Scientist: The target is a DUF6894 domain-containing protein from Aurantimonas: MRLLINCAPRYLLPRFYFDIDEDGALAPDEEGIECETRDAVRETAIDALPGLAADLAMPGDRHVLKIMVRDEEGEPVFHASLTVEAGWR

The starting minibinder is: MSALQRLINSARRKIRRIRREIRERESEEWERLRRMLRETEEVLDFVEENIEEYSEEEREEYGELLRYYMLRVLYRYYARLFIEKLEKEKQ

This is the structural model for those sequences.
Amino acid sequence: MRLLINCAPRYLLPRFYFDIDEDGALAPDEEGIECETRDAVRETAIDALPGLAADLAMPGDRHVLKIMVRDEEGEPVFHASLTVEAGWR
Amino acid sequence: MSALQRLINSARRKIRRIRREIRERESEEWERLRRMLRETEEVLDFVEENIEEYSEEEREEYGELLRYYMLRVLYRYYARLFIEKLEKEKQ
């Protein structure tokens, strides 16, 4: 049975905090997300942006969503952003 | 209908959609999202209770508050979906 191996690593996985900034309005992440690797941090931050953007109202011609990732010590370790810019000609 | 009421209605629709989509999920991480959805609905109920009496300044402040709560639940929902996908691909 490999249950012990799978359980132990999960309880020891580092936790990262994905703070969200929408056009200057900060929403701190108080729960955090366990990520096994740095690649998982990157993919989680990036892959959540399109769905999040689709659910948000975007009045005006410019919108910026930023994800700012902190480790358990509060140190920034990753960031990603999605920008929508529009305008008539 | 006021812009604040439209925001409330939109938020409720998104919450109902998310609840429906996660109905069969039972992990601790999904239960944390359910708690956050309940907290957000409580805020929506609070704001809606006196919506006809708010000043223009209060409407703006409550709009910002609702955006904050919705941003938190929407992000966590999409992040949890992605993590679930990764866990399935590891099998």

All structures and binding effects here come from computation, not measurement.

Is there any binding benefit from K14Y/R67I?

Colleague: None, it's a large predicted liability. In the starting design, binder Lys14 rests against target Asp55, and binder Arg67 forms a salt bridge with target Glu22. The variant has no reliable pose. Removing two positive charges facing acidic residues may be the cost, but their effects can't be separated.

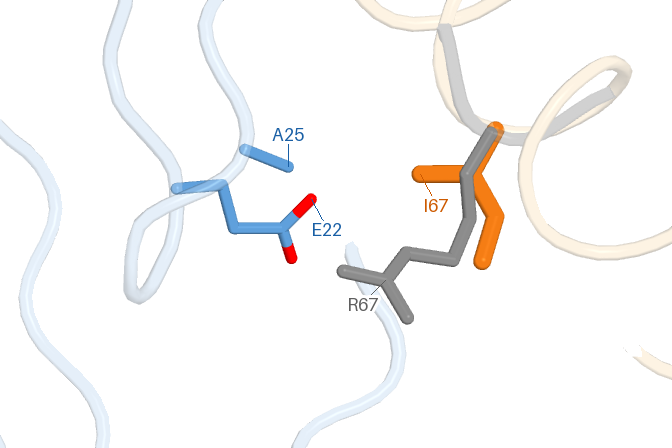
R67I overlaid on the earlier pose near target Glu22 and Ala25, with the old side chain gray, the new one orange and target residues blue. Only one of the repeated predictions is pictured each time, with dashes for its possible hydrogen bonds; some don't hold up in repeat predictions, and the text doesn't count them.

Scientist: Is E29N/L74E a stronger or weaker binder than the start?

Colleague: Much weaker, by prediction, with no dependable placement. Binder Glu29 has no steady contact to lose, while binder Leu74 lies against target Asp55. A glutamate there could repel that aspartate, though neither change is tested alone.

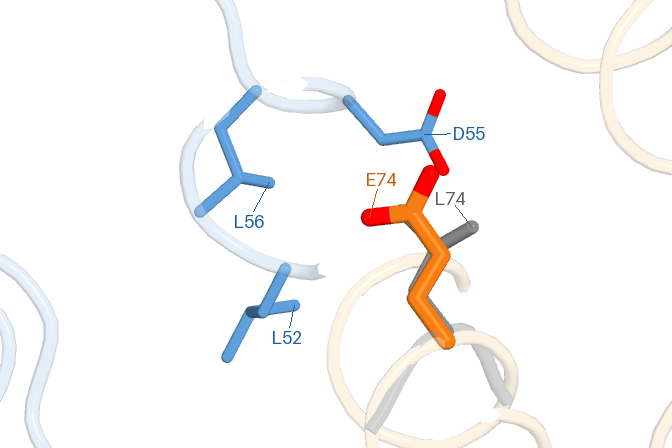
L74E overlaid on the earlier pose, with target Leu52, Asp55 and Leu56.

Scientist: Is it correct that L74K outperforms the start?

Colleague: No, it's predicted to underperform. Lysine could in principle pair with target Asp55, but no convincing pose emerges. Leucine's nonpolar packing may matter more than a complementary charge.

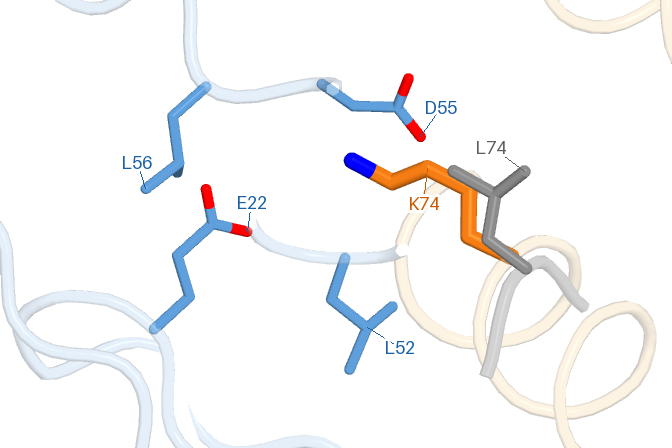
L74K with target Glu22, Leu52, Asp55 and Leu56.

Scientist: Any benefit from R76T?

Colleague: No predicted benefit, no harm. Binder Arg76 touches target Glu31 and hydrogen-bonds to the Gly32 backbone, but sits near the target's positive Arg15. Threonine keeps no steady contact, so relieved repulsion may offset the losses. Elsewhere, binder Glu29 gains a salt bridge and binder Arg67 loses one. The start remains the working design.

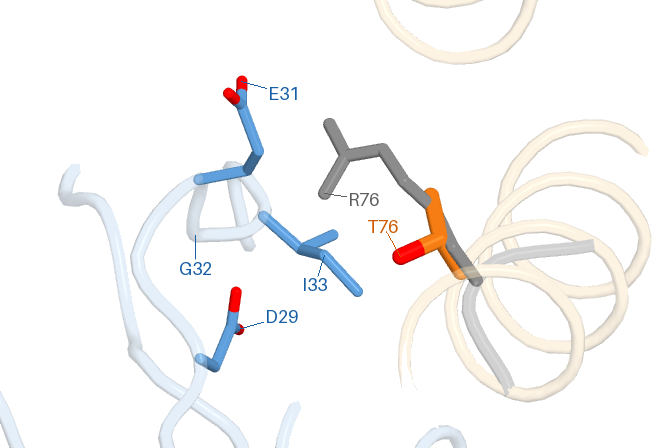
R76T with target Asp29, Glu31, Gly32 and Ile33.

Scientist: Is Y78V stronger or weaker than the working design?

Colleague: Weaker, as modelled. Binder Tyr78 lies along a target helix, covering Ala48, Gly51, Leu52 and Asp55 and hydrogen-bonding to that aspartate. The variant's placement is uncertain, but valine lacks both the reach and the hydroxyl, which plausibly explains the loss.

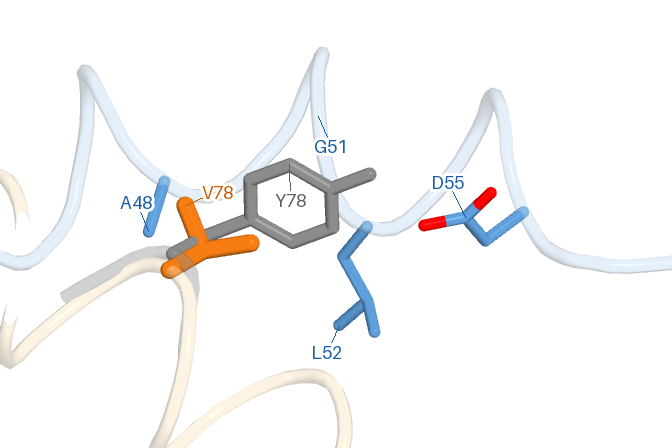
Y78V with target Ala48, Gly51, Leu52 and Asp55.

Scientist: Is it fair to say L74A outperforms the working design?

Colleague: No, its expected binding is weaker, and its pose is unresolved. Alanine adds no charge, so this suggests that leucine's bulk against target Asp55 is itself useful.

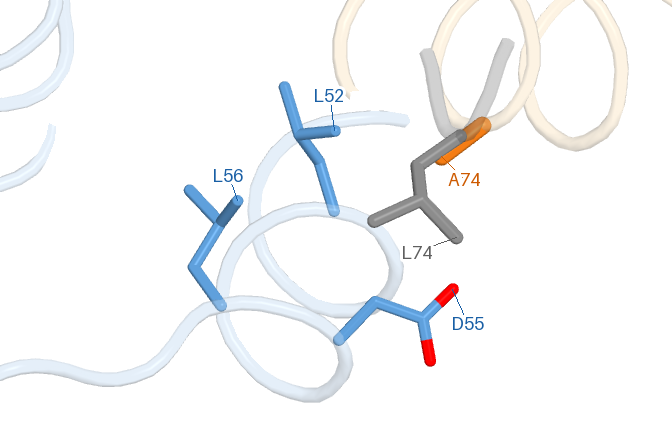
L74A with target Leu52, Asp55 and Leu56.

Scientist: Does K14L/R72P bring any benefit?

Colleague: None, it's a severe computed liability, with no trustworthy pose. Beforehand, binder Lys14 meets target Asp55, and binder Arg72 only grazes target Ala27. Proline may distort the binder's third helix, which carries most of the interface, though losing the lysine could also contribute.

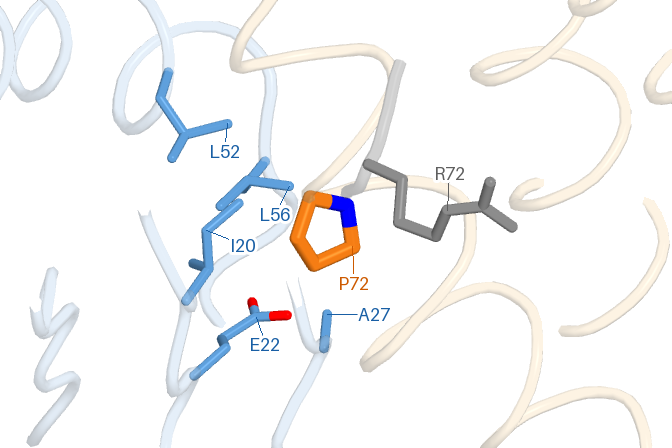
R72P overlaid on the earlier pose, with target Ile20, Glu22, Ala27, Leu52 and Leu56.

Scientist: Is Y75G stronger or weaker?

Colleague: Stronger, by prediction, and it becomes the working design. Binder Tyr75 contacts the target's hydrophobic Phe18, Ile20, Ala48, Leu52 and Ile67, whereas glycine just brushes Ile20 and Leu52. Lost packing doesn't explain a gain, but the ring may crowd the helix. Without it, binder Ile83 reaches target Cys35, and salt bridges form at binder Glu29 and Arg76 while those at Arg32 and Arg67 disappear.

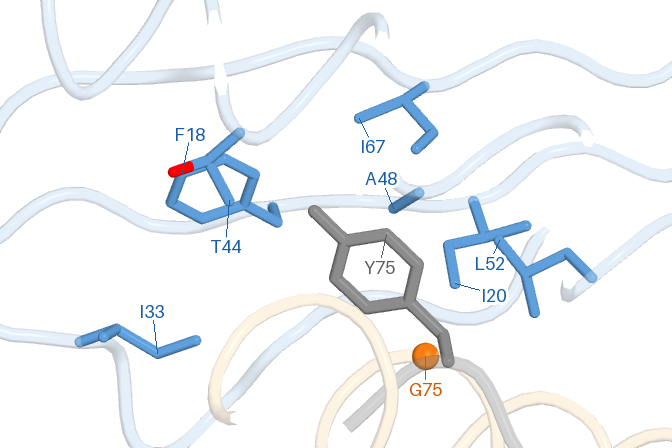
Y75G with target Phe18, Ile20, Ala48, Leu52 and Ile67.

Scientist: Does L71Y/Y78T outperform this new working design?

Colleague: No, it's predicted to fall far short, and it can't be placed reliably. Binder Leu71 nestles against target Ile20, Ala27 and Leu56, where tyrosine may be too large. Threonine also removes the binder's Tyr78 ring, whose loss already hurts in Y78V.

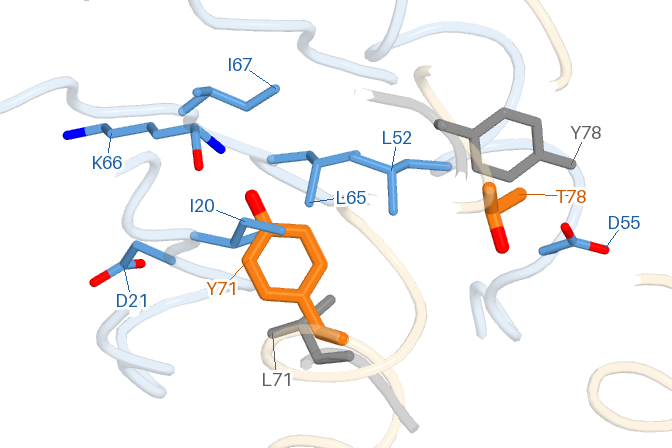
L71Y/Y78T overlaid on the earlier pose, with target residues including Ile20, Leu52 and Asp55.

Scientist: Any benefit from L71R/G75A?

Colleague: None, it's a modelled liability. Binder Arg71 gains a salt bridge to target Glu22 but gives up target Ile20, which binder Ala75 now contacts. Even a methyl group might crowd that spot, but the contacts don't settle which change costs more.

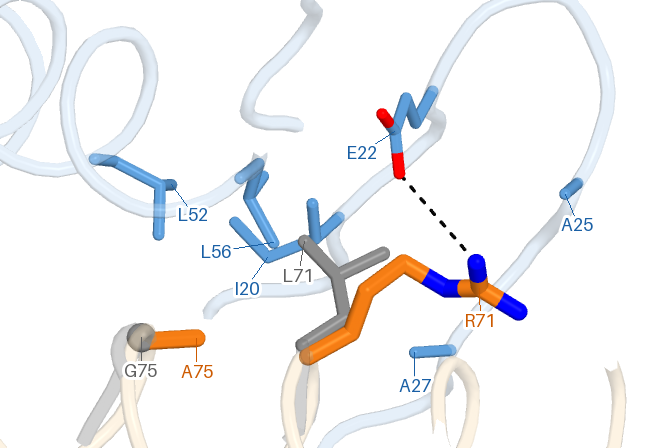
L71R/G75A with target Ile20, Glu22, Ala25, Ala27, Leu52 and Leu56.

Scientist: Does E29T/L74I bind more strongly or more weakly?

Colleague: More weakly, as computed. Threonine loses binder Glu29's salt bridge to target Arg15. Binder Ile74 keeps target Asp55 and adds Leu52. Both new residues branch close to the backbone, which helices tend to disfavor, but neither can be singled out.

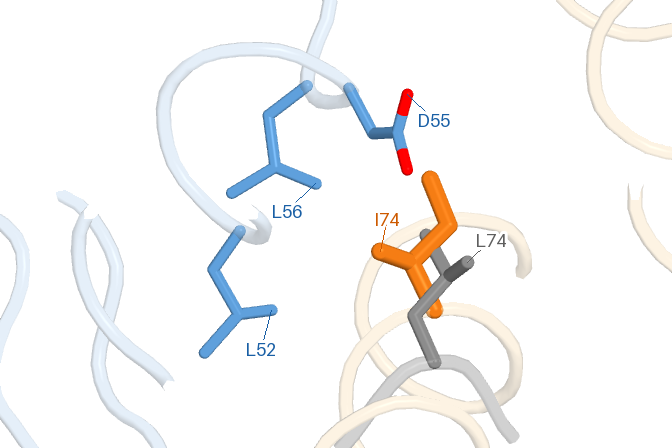
L74I with target Leu52, Asp55 and Leu56.

Scientist: Is it correct that M36N outperforms the working design?

Colleague: No, predicted binding is on par, so methionine stays. Binder Met36 skims target Glu31, and asparagine hydrogen-bonds to it. Elsewhere, binder Arg76 loses its bond to target Gly32, and binder Arg80 replaces Ile83 against target Ile33. These shifts may cancel.

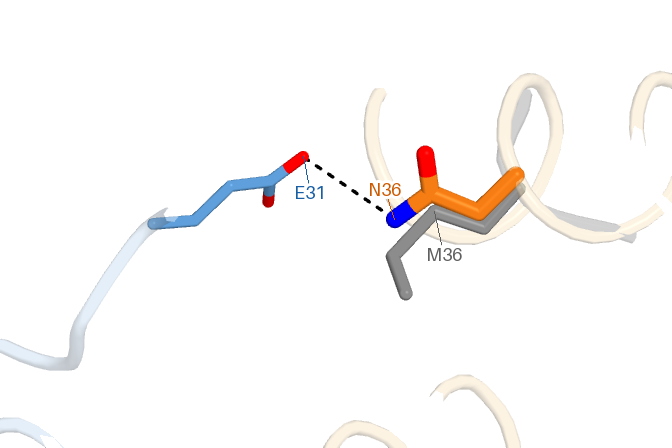
M36N with target Glu31.

Scientist: Any benefit from K90H?

Colleague: Neither benefit nor harm is expected, and lysine stays. Histidine drops binder Lys90's salt bridge to target Glu36, and binder Arg76 loses its bridge to target Glu31. Those pairs seem to add little, as is common when water competes for the charges.

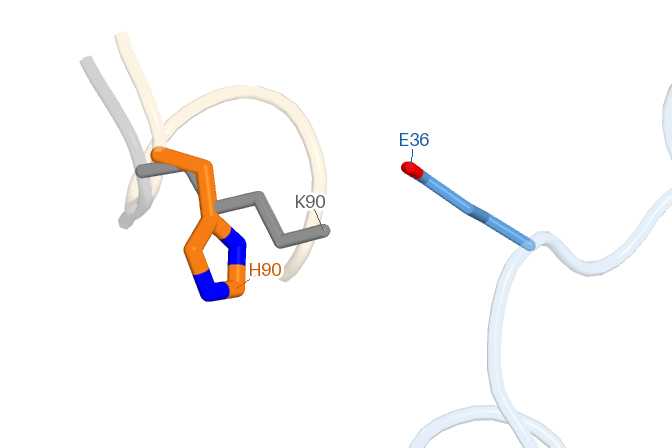
K90H with target Glu36.

Scientist: Is L71R/R76L stronger or weaker?

Colleague: Stronger in the predictions, and both changes carry forward. Binder Arg71 keeps leucine's contacts with target Ile20, Ala27 and Leu56, adding a salt bridge to Glu22 and a hydrogen bond to the Ala25 backbone. Binder Leu76 trades arginine's polar contacts for packing against target Glu31, and removes a positive charge near target Arg15. L71R appears in both a losing and a winning step, so its partner evidently matters, and neither change earns sole credit.

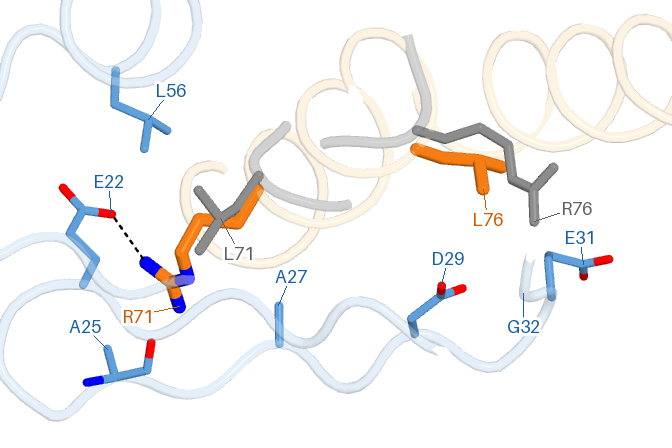
L71R/R76L with target Glu22, Ala25, Ala27, Asp29, Glu31, Gly32 and Leu56.

Scientist: Would you say F82V outperforms that design?

Colleague: Yes, it's predicted to, and it joins the working design. Both side chains contact target Thr44, Asp47 and Ala48, so those contacts don't explain the gain. The smaller one may let the helix sit more snugly, since binder Leu76 now reaches target Ile33.

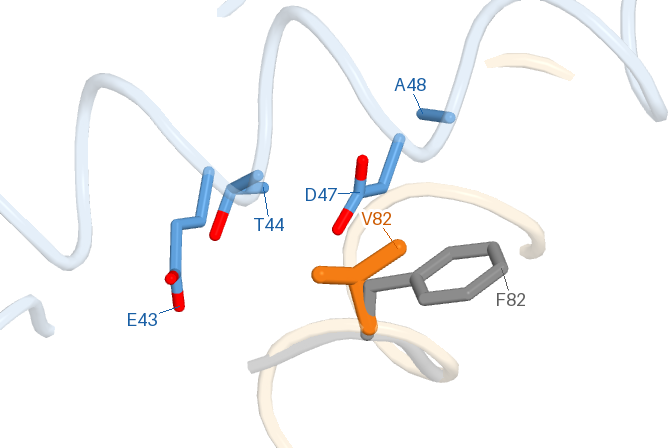
F82V with target Glu43, Thr44, Asp47 and Ala48.

Scientist: Any benefit from E29R?

Colleague: Yes, a predicted benefit, and it's kept. Binder Glu29 pairs with target Arg15 but lies near the target's negative Glu34. Arginine only lightly touches target Ile33 and Glu34, while binder Met36 and Leu76 lose some packing. Turning repulsion into loose attraction may help. Simply removing the charge has no demonstrated benefit, since asparagine and threonine appear here only in losing pairs.

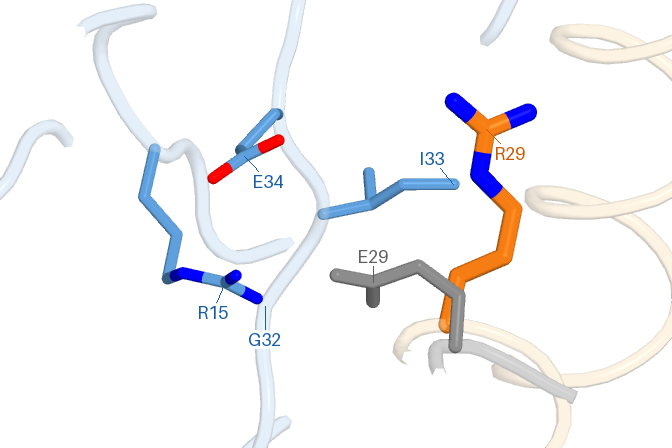
E29R with target Arg15, Gly32, Ile33 and Glu34.

Scientist: Is R80L stronger or weaker?

Colleague: Weaker, as modelled, so arginine stays. Leucine still meets target Ile33 but can't make binder Arg80's hydrogen bond to the target's Gly32 backbone. New hydrogen bonds from binder Lys14, Arg29 and Arg32 apparently don't compensate.

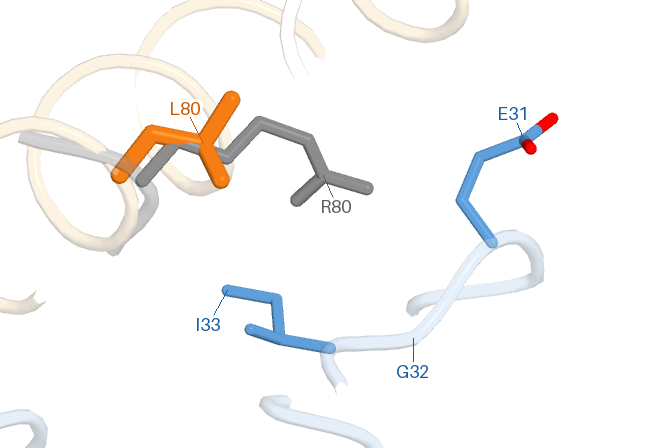
R80L with target Glu31, Gly32 and Ile33.

Scientist: Which design is best overall?

Colleague: The one carrying E29R/L71R/Y75G/R76L/F82V. It's predicted to bind far better than the start, with a confidently modelled interface. Its sequence is: MSALQRLINSARRKIRRIRREIRERESERWERLRRMLRETEEVLDFVEENIEEYSEEEREEYGELLRYYMRRVLGLYYARLVIEKLEKEKQ

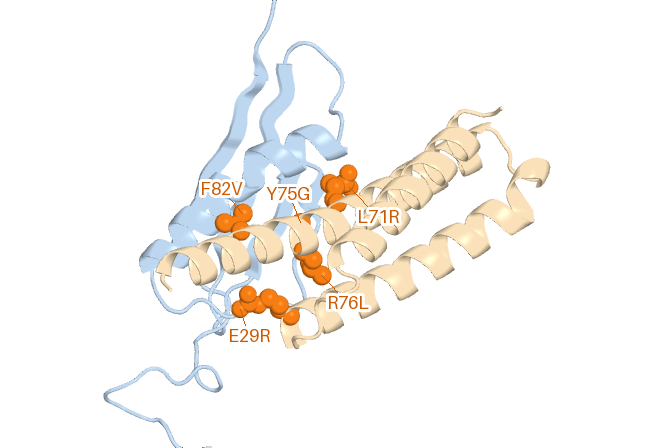
The final complex, with the target pale blue, the binder pale orange and side chains that differ from the start as orange spheres.

Scientist: So what does this target want from a binder?

Colleague: The predictions favor an unbroken third helix with side chains sized to fit. On the binder, that means aromatic, hydrogen-bonding Tyr78 and nonpolar Leu74 around target Asp55, tiny Gly75 facing the hydrophobic patch, and compact Val82 against target Thr44, Asp47 and Ala48. Binder Ile83 and Leu86 extend the packing.

Around that core, they favor positive side chains for the target's acids and exposed backbone: binder Arg71 at target Glu22, Arg80 at target Gly32, Arg29 near target Glu34, and Lys14 and Arg17 at target Asp55. Binder Arg71 is favored together with neutral Leu76, which takes a positive charge away from target Arg15.

They disfavor shrinking or charging binder Leu74, shortening Tyr78, restoring the rings at 75 or 82, and giving up Arg80's hydrogen bond. Proline in the third helix also looks risky, though that evidence comes from a paired change.